Side-chain swaps in a minibinder against a DUF1851 protein

Target, a DUF1851 domain-containing protein from Sphingomonadaceae: MTVTLVEAVRDGWGWQGIDPEAVLAVSPFGHLIVCDQAGAFWYLDPELRSLERIASDEAGLFAYMNDPEVREVWLAEALVERARAAIGPPGEGRCYSLSIPALLRGDYASNDFWHPPVNELIGAMGDIERQTRDLPDGSVVKLKVKD

Starting binder, 71 residues: MVYVKINKNGVEIELPAGSIDEKEFKKILEEILKKVKFKSKEDVISFLYLLLQALWKKGLSIKIKIEKIEN

The two are predicted to dock like this:
Amino acid sequence: MTVTLVEAVRDGWGWQGIDPEAVLAVSPFGHLIVCDQAGAFWYLDPELRSLERIASDEAGLFAYMNDPEVREVWLAEALVERARAAIGPPGEGRCYSLSIPALLRGDYASNDFWHPPVNELIGAMGDIERQTRDLPDGSVVKLKVKD
Amino acid sequence: MVYVKINKNGVEIELPAGSIDEKEFKKILEEILKKVKFKSKEDVISFLYLLLQALWKKGLSIKIKIEKIEN
Repeated sequence: MTVTLVEAVRDGWGWQGIDPEAVLAVSPFGHLIVCDQAGAFWYLDPELRSLERIASDEAGLFAYMNDPEVREVWLAEALVERARAAIGPPGEGRCYSLSIPALLRGDYASNDFWHPPVNELIGAMGDIERQTRDLPDGSVVKLKVKD
Repeated sequence: MVYVKINKNGVEIELPAGSIDEKEFKKILEEILKKVKFKSKEDVISFLYLLLQALWKKGLSIKIKIEKIEN
């Protein structure tokens, strides 16, 4: 069964202390604004595998989202235009993602994109962060792929 | 379940029978390994993203368990 986006946040990112109530917004590249059960607001970036508590109330959220740098990252207008031109808009429940991680490639210049399901992306990237956060560089690991 | 083992000498993968065609999976891995050098933690993460992407495109909803091998 397909999990909801709130469930994906809980399953993949709950280890960081978020108890999600609702996902308020999804950016074109799958960034999330999440409201937790205590009424606080969080910014979730699946590419950077980061989760940040950005506000304790709606006024704080409004101020955060009006920061020009935050808006630029959220909207990603130039990257969105390239992705839409290359592969068309995502279907419902999907977002854009670079096929080759920008961190691996060293830039955002690739026109190779795809449309992951947002819930799968969010869940997986949180789980990857949980499992890799304490790995030293050069660690030897064994991966088990389930299901 | 697919088991993937990454170490300083390369990548070892345990693929349960029936999850995905072995030849197809090996082709996927060969393409990814051209792009990743495994010099840092970020290389492991990039490998995982590329692997998950390739399997998702095949319609496989998978989870990965990482086991640190002592050394």

The site has two parts. The binder's second helix lies across the target's Ser97–Leu104 stretch, Trp114 and the helix from Glu120 to Thr132, while binder strands pair with the target's tail, Val140–Lys146. Below, Arg49 and all residues numbered above 71 belong to the target; the rest are the binder's unless marked.

Nothing here is measured: the structures are predicted, and each swap's effect is inferred from how the prediction rates the interface. Each round is built on and compared with the template, the best design so far.

1. L52W changes a second-helix leucine that only grazes the target's Ala124 and Ile128. The variant ranks higher and becomes the template. Trp52 rests against Trp114, Glu120, Leu121 and Ala124, so the broad indole probably fills space that leucine leaves empty.

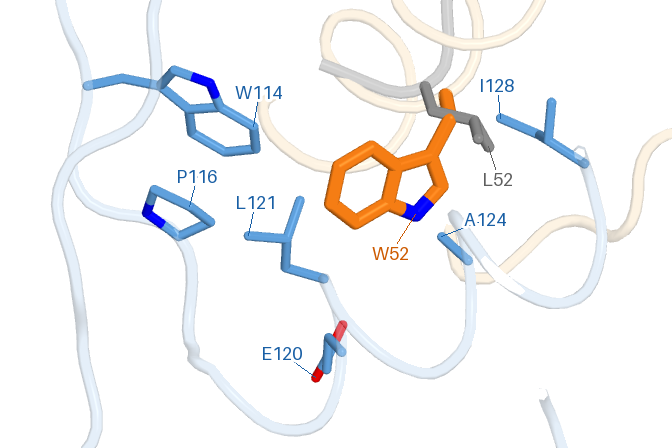
L52W, old side chain gray and new one orange, with the target's Trp114, Glu120, Leu121 and Ala124 in blue. The close-ups each come from a single predicted structure, whose polar contacts are dashed; the text counts only contacts that most of the models share.

2. V2S, Y3K, I6H and K35L go in together. Val2, Tyr3 and Ile6 make backbone hydrogen bonds to the target's tail, and Lys35 touches Ile100. The rank is essentially unchanged, and the template stays. All four positions lose steady contact, while first-helix residues meet Leu143 and Val145, which may compensate.

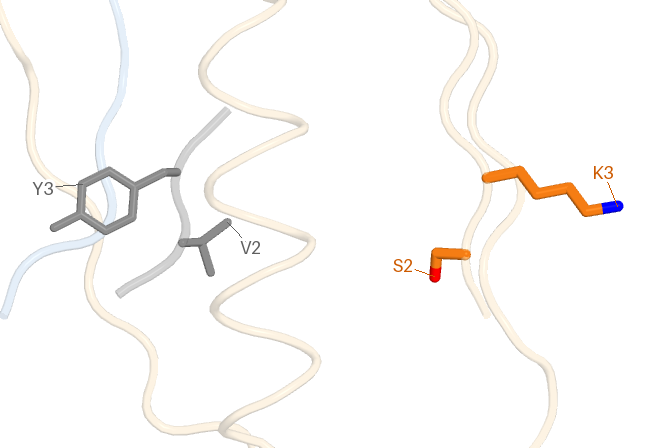
Y3K and V2S, with the old binder laid onto the new pose and no target residue near enough to draw.

3. E42D shortens a glutamate that touches the target's Leu103 and sits near the like-charged Asp137. By the score the two designs are level, so Glu42 remains. Aspartate still reaches Leu103, and moving its charge away from Asp137 brings no evident benefit.

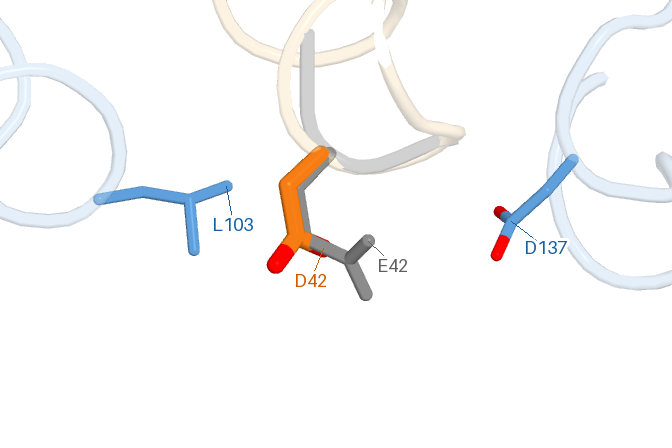
E42D with the target's Leu103 and Asp137.

4. P16H replaces a loop proline that has no steady target contact. It ranks about the same and is not kept. His16 touches Lys144 and bonds to Val145 through its backbone. The binder's second strand gains pairing with the tail as the N-terminus loses it, apparently an even trade.

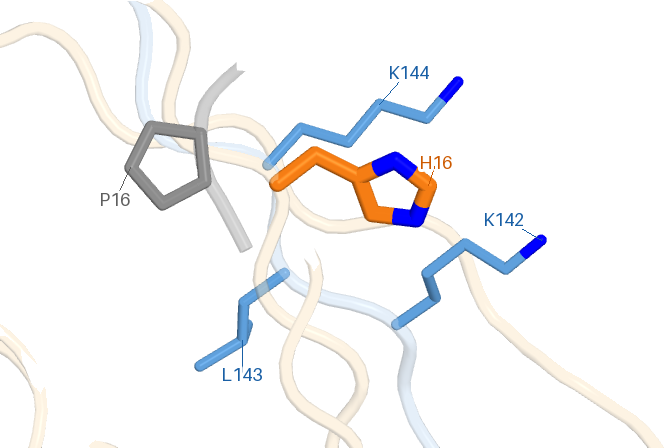
P16H beside the target's Lys142, Leu143 and Lys144, with the old binder laid onto the new pose.

5. Y49F, L51K and I66F are combined. Tyr49 hydrogen-bonds to the target's Ser97, Leu98 and Trp114, Leu51 brushes Leu143, and Ile66 lies against Gln131 and Val141. The result is a far poorer predicted binder, with no reliable placement on the target. Losing the tyrosine hydroxyl, putting charge in a nonpolar spot or crowding position 66 could each be responsible.

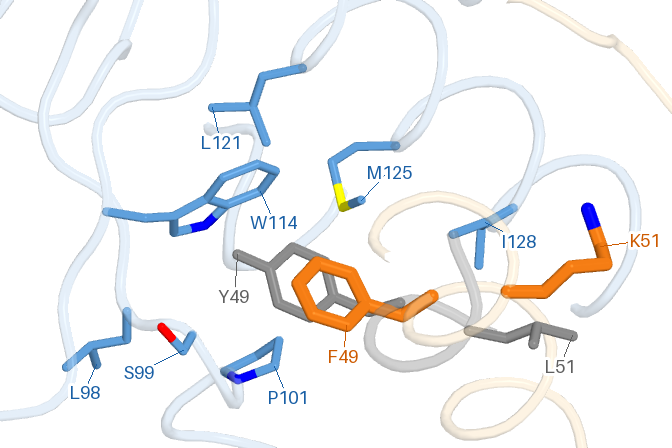
Y49F and L51K with target residues including Leu98, Pro101, Trp114 and Met125.

6. The swaps are K35A, S40D, K41A and E67G. Lys35 touches Ile100, Ser40 skims Asp137 and Gly138, Lys41 grips the Thr132–Asp137 stretch, and Glu67 pairs with Lys142 and forms a salt bridge to Lys144. This set ranks lower. Ala41 keeps only Leu135, Ala35 grazes Leu104, and Asp40 and Gly67 hold nothing steadily. Lost polar anchors and a flexible glycine within a strand are plausible costs.

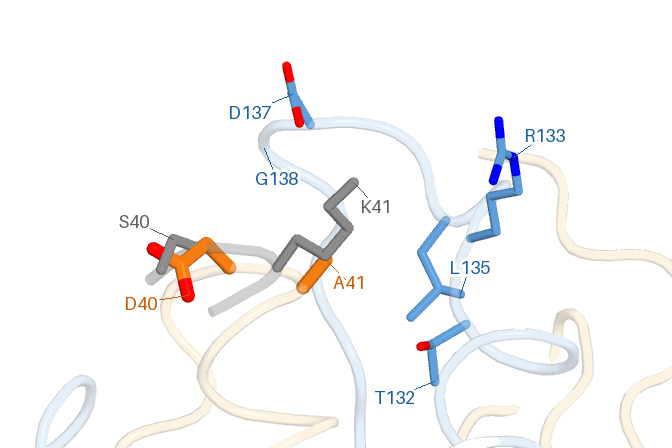
K41A and S40D with the target's Thr132, Arg133, Leu135 and Asp137.

7. P16L, L48A, W56N and K65D come as a set. Pro16 is free of the target, Leu48 touches Ile128 and Leu143, Trp56 covers Trp114, Pro117 and Glu120, and Lys65 only skirts Gln131 and the tail. The design is superior by the score, and all four swaps enter the template. Asp65 gains a backbone bond to Lys144 and a salt bridge to Lys146. Ala48 retains Ile128, and Asn56 retains Trp114 and a hydrogen bond to Glu120. Leu16 bonds to Val145 as the second strand takes over tail pairing. A similar shift is neutral in round 4, so better charge matching may contribute, though no swap is isolated.

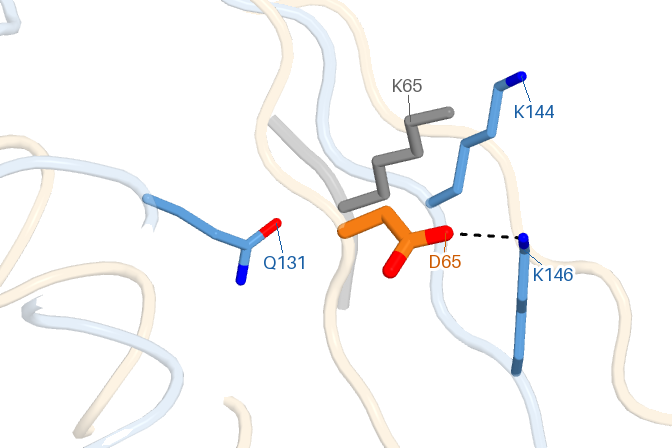
K65D with the target's Gln131, Lys144 and Lys146.

8. I45V trims an isoleucine lying against the target's Arg49, Ile128 and Thr132. The ranking hardly moves, and Ile45 stays. Valine reaches the same partners, suggesting that the extra carbon is dispensable.

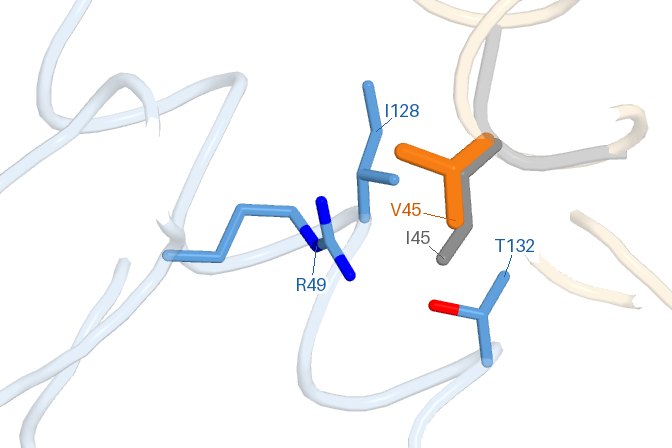
I45V with the target's Arg49, Ile128 and Thr132.

9. K35I alters a lysine now only loosely touching the target's Ile100 and Leu104. The variant is a comparable predicted binder and is set aside. Ile35 settles against Leu104, but this peripheral contact seems to add little.

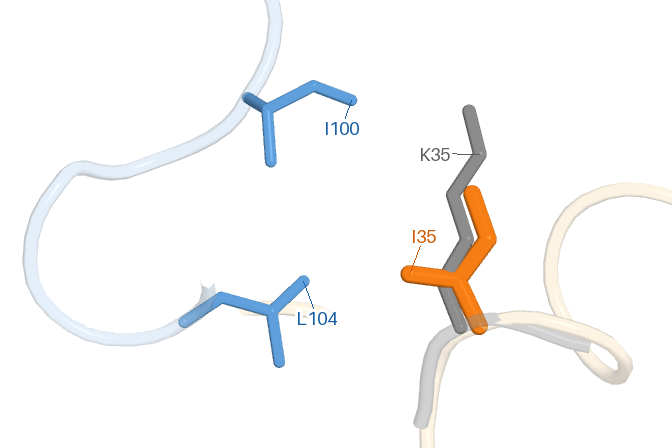
K35I with the target's Ile100 and Leu104.

10. This round combines F25I, N56M, K68L and I69E. Phe25 grazes Val145, Asn56 bonds to Glu120, Lys68 lies along Leu135, Pro136 and Ser139, and Ile69 covers Val140–Lys142. The combination is inferior by the score. Ile25 leaves the target, Met56 trades its hydrogen bond for packing, Leu68 loses Pro136, and Glu69 gives up Val141 while gaining a salt bridge to Lys142. Second-strand bonds to the tail also disappear, which may outweigh the gains.

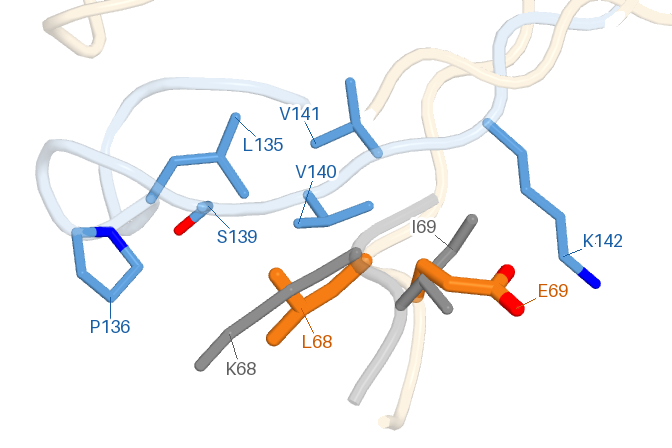
K68L and I69E with the target's Leu135, Pro136 and Ser139–Lys142.

11. A17W, I62N, D65R and I69H are applied. Ala17 touches Asp147, Ile62 covers Val145–Asp147, Asp65 pairs with Lys146, and Ile69 spans Val140–Lys142. A poorer predicted binder results. Trp17 meets Val145, Asn62 bonds to the Lys146 backbone, and His69 keeps only Val140. Arg65 replaces a salt bridge with positive charge beside two target lysines, one likely penalty.

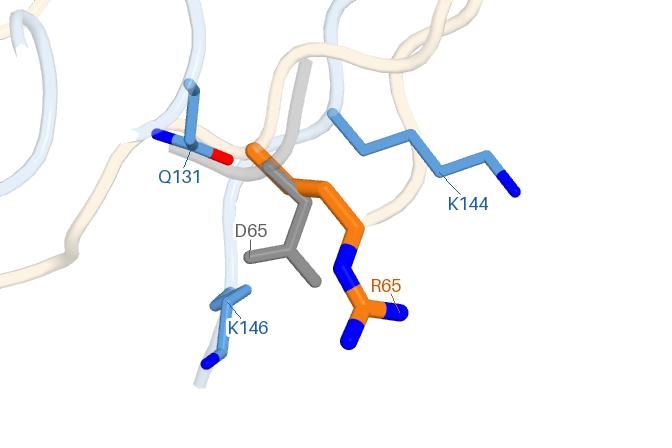
D65R with the target's Gln131, Lys144 and Lys146.

12. The swaps here are E14W, I45L and K68M. Glu14 has a salt bridge to Lys142 and backbone bonds to Leu143 and Val145; Ile45 and Lys68 sit as before. The variant ranks lower. Leu45 and Met68 preserve their partners, whereas Trp14 loses the salt bridge and pairs with Val141 and Leu143. That slip along the tail is a possible cause.

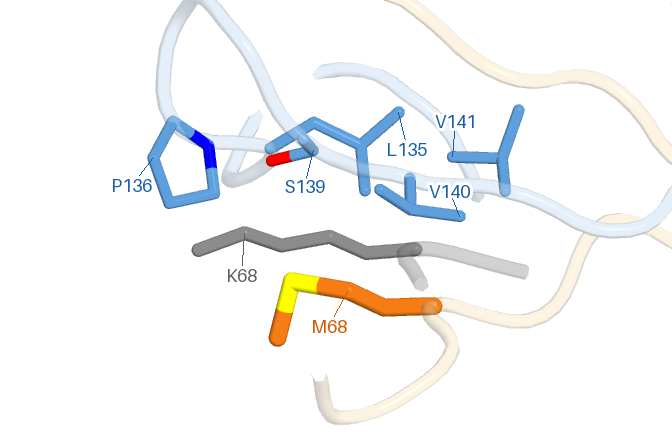
K68M with the target's Leu135, Pro136 and Ser139.

13. A17M, S40T and Q53K are tried together. Ala17 touches Asp147, Ser40 skims Asp137 and Gly138, and Gln53 rests on Ser99 and Trp114, bonding to the Ser99 backbone. This is a better predicted binder, and it becomes the template with all three swaps. Met17 stretches over Val145–Asp147, Thr40 meets Asp137, and Lys53 keeps both partners without the hydrogen bond. Added packing may explain the gain, but the credit cannot be divided.

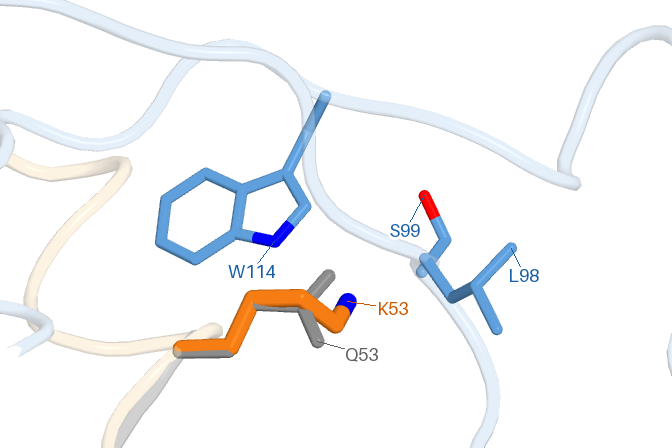
Q53K with the target's Leu98, Ser99 and Trp114.

14. E14W, T40N, W52I and I64R go in. Glu14 holds Lys142, Thr40 touches Asp137, Trp52 fills the space by Trp114 and Leu121, and Ile64 lies on Leu143 with a backbone bond to Gln131. The design ranks far lower, and the prediction cannot place it with confidence. Removing the indole favored in round 1 and bringing a charge against Leu143 are both suspects.

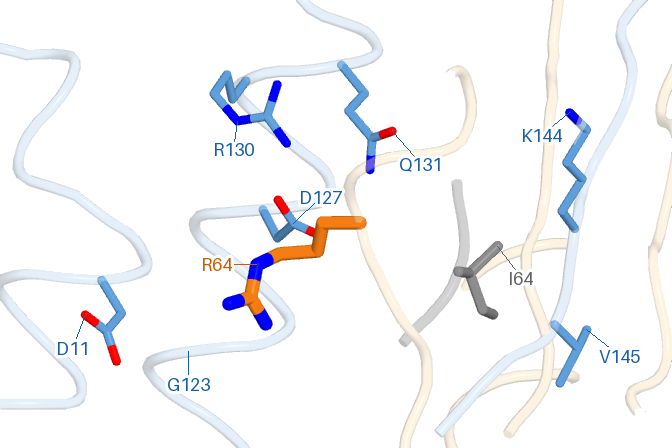
I64R, laid onto the earlier design's pose, near the target's Asp127, Arg130, Gln131 and Lys144.

15. I45R, A48K, L50R and S61A are introduced. Ile45 touches Arg49, Ile128 and Thr132, Ala48 meets Ile128, Leu50 lies on Pro101, and Ser61 bonds to Glu120. By the score the result is far inferior. Arg45 and Lys48 form salt bridges to Glu129 and Asp127, but Arg45 also sits near the positive Arg49. Arg50 shifts to Ile100, Ala61 loses its bond, and Tyr49 lets go of Ser97. The new ion pairs probably cannot repay the cost of charging a nonpolar face.

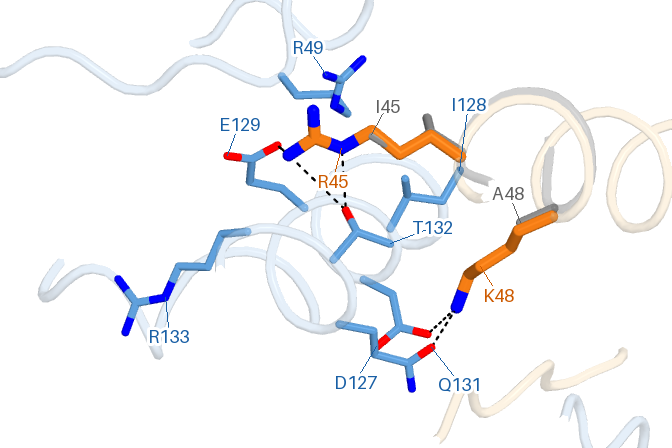
I45R and A48K with the target's Arg49, Asp127, Ile128 and Glu129.

16. F25W enlarges a first-helix ring resting on the target's Val145. This single swap ranks far lower. Trp25 still touches Val145, yet Gly10, Val11 and Glu12 all lose Val141. The extra bulk may displace the second strand.

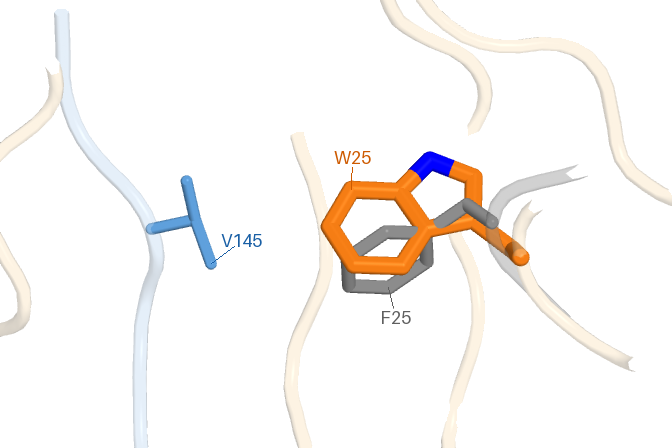
F25W with the target's Val145.

17. V36L lengthens a loop valine that just reaches the target's Leu104. The variant is a poorer predicted binder. Leu36 meets Leu104 more fully, while Ile66 loses Thr132; these small changes do not clearly explain the drop.

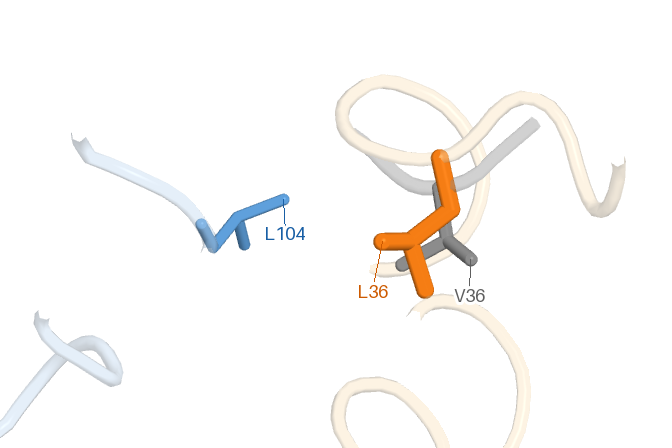
V36L with the target's Leu104.

18. K5T, S19K and K68E are made together. Lys5 and Ser19 have no steady target partners, and Lys68 lies along Leu135, Pro136 and Ser139. The set is inferior by the score. Thr5 stays clear, Lys19 gains a salt bridge to Asp147, and Glu68 bonds to Ser139 but loses Pro136. Every replacement of Lys68 accompanies a decline, though always alongside other swaps.

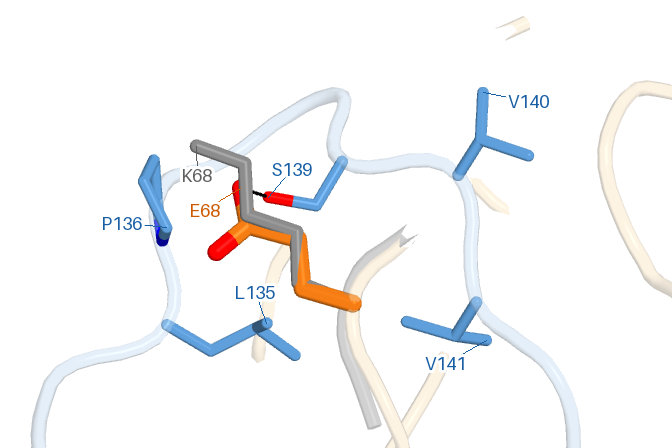
K68E with the target's Leu135, Pro136 and Ser139.

The best design is the round 13 template, carrying P16L, A17M, S40T, L48A, L52W, Q53K, W56N and K65D. It ranks far higher than the start and has a confidently predicted interface.

Final binder: MVYVKINKNGVEIELLMGSIDEKEFKKILEEILKKVKFKTKEDVISFAYLLWKALNKKGLSIKIDIEKIEN

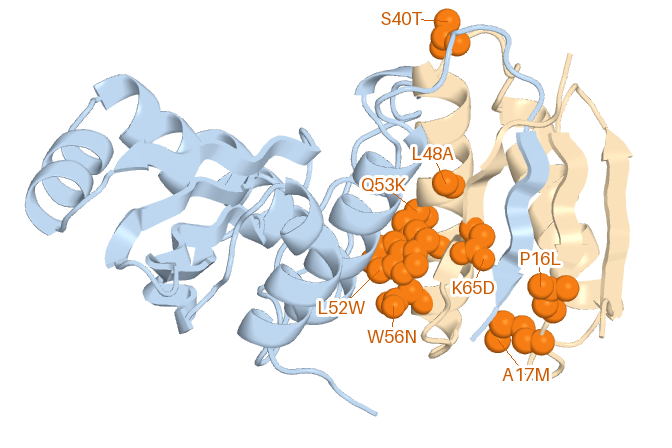
The final complex, target pale blue and binder pale orange, with side chains that differ from the start as orange spheres.

The predictions favor a binder that lays a largely nonpolar helix face on the target and pairs two strands with its tail. On the helix, the clearest preference is tryptophan at 52, against the target's Trp114 and Leu121. Tyr49 supplies a hydrogen-bond network, position 45 accepts isoleucine or valine, Ala48 suffices against Ile128, and Lys41 anchors the Thr132–Asp137 stretch.

Along the tail, the favored design keeps backbone pairing through Glu12, Glu14, Leu16 and Lys63–Ile69. Acidic residues at 12, 14 and 65 meet the target's Lys142 and Lys146. Nonpolar residues at 17, 62, 64, 66 and 69 cover Val141, Leu143 and Val145, and Lys68 lies along the neighboring loop.

The predictions disfavor enlarging Phe25 to tryptophan or Val36 to leucine. With less certainty, since the swaps come in groups, they also argue against positive charge at 45, 48, 50, 51, 64 or 65, and against losing the Tyr49 hydroxyl.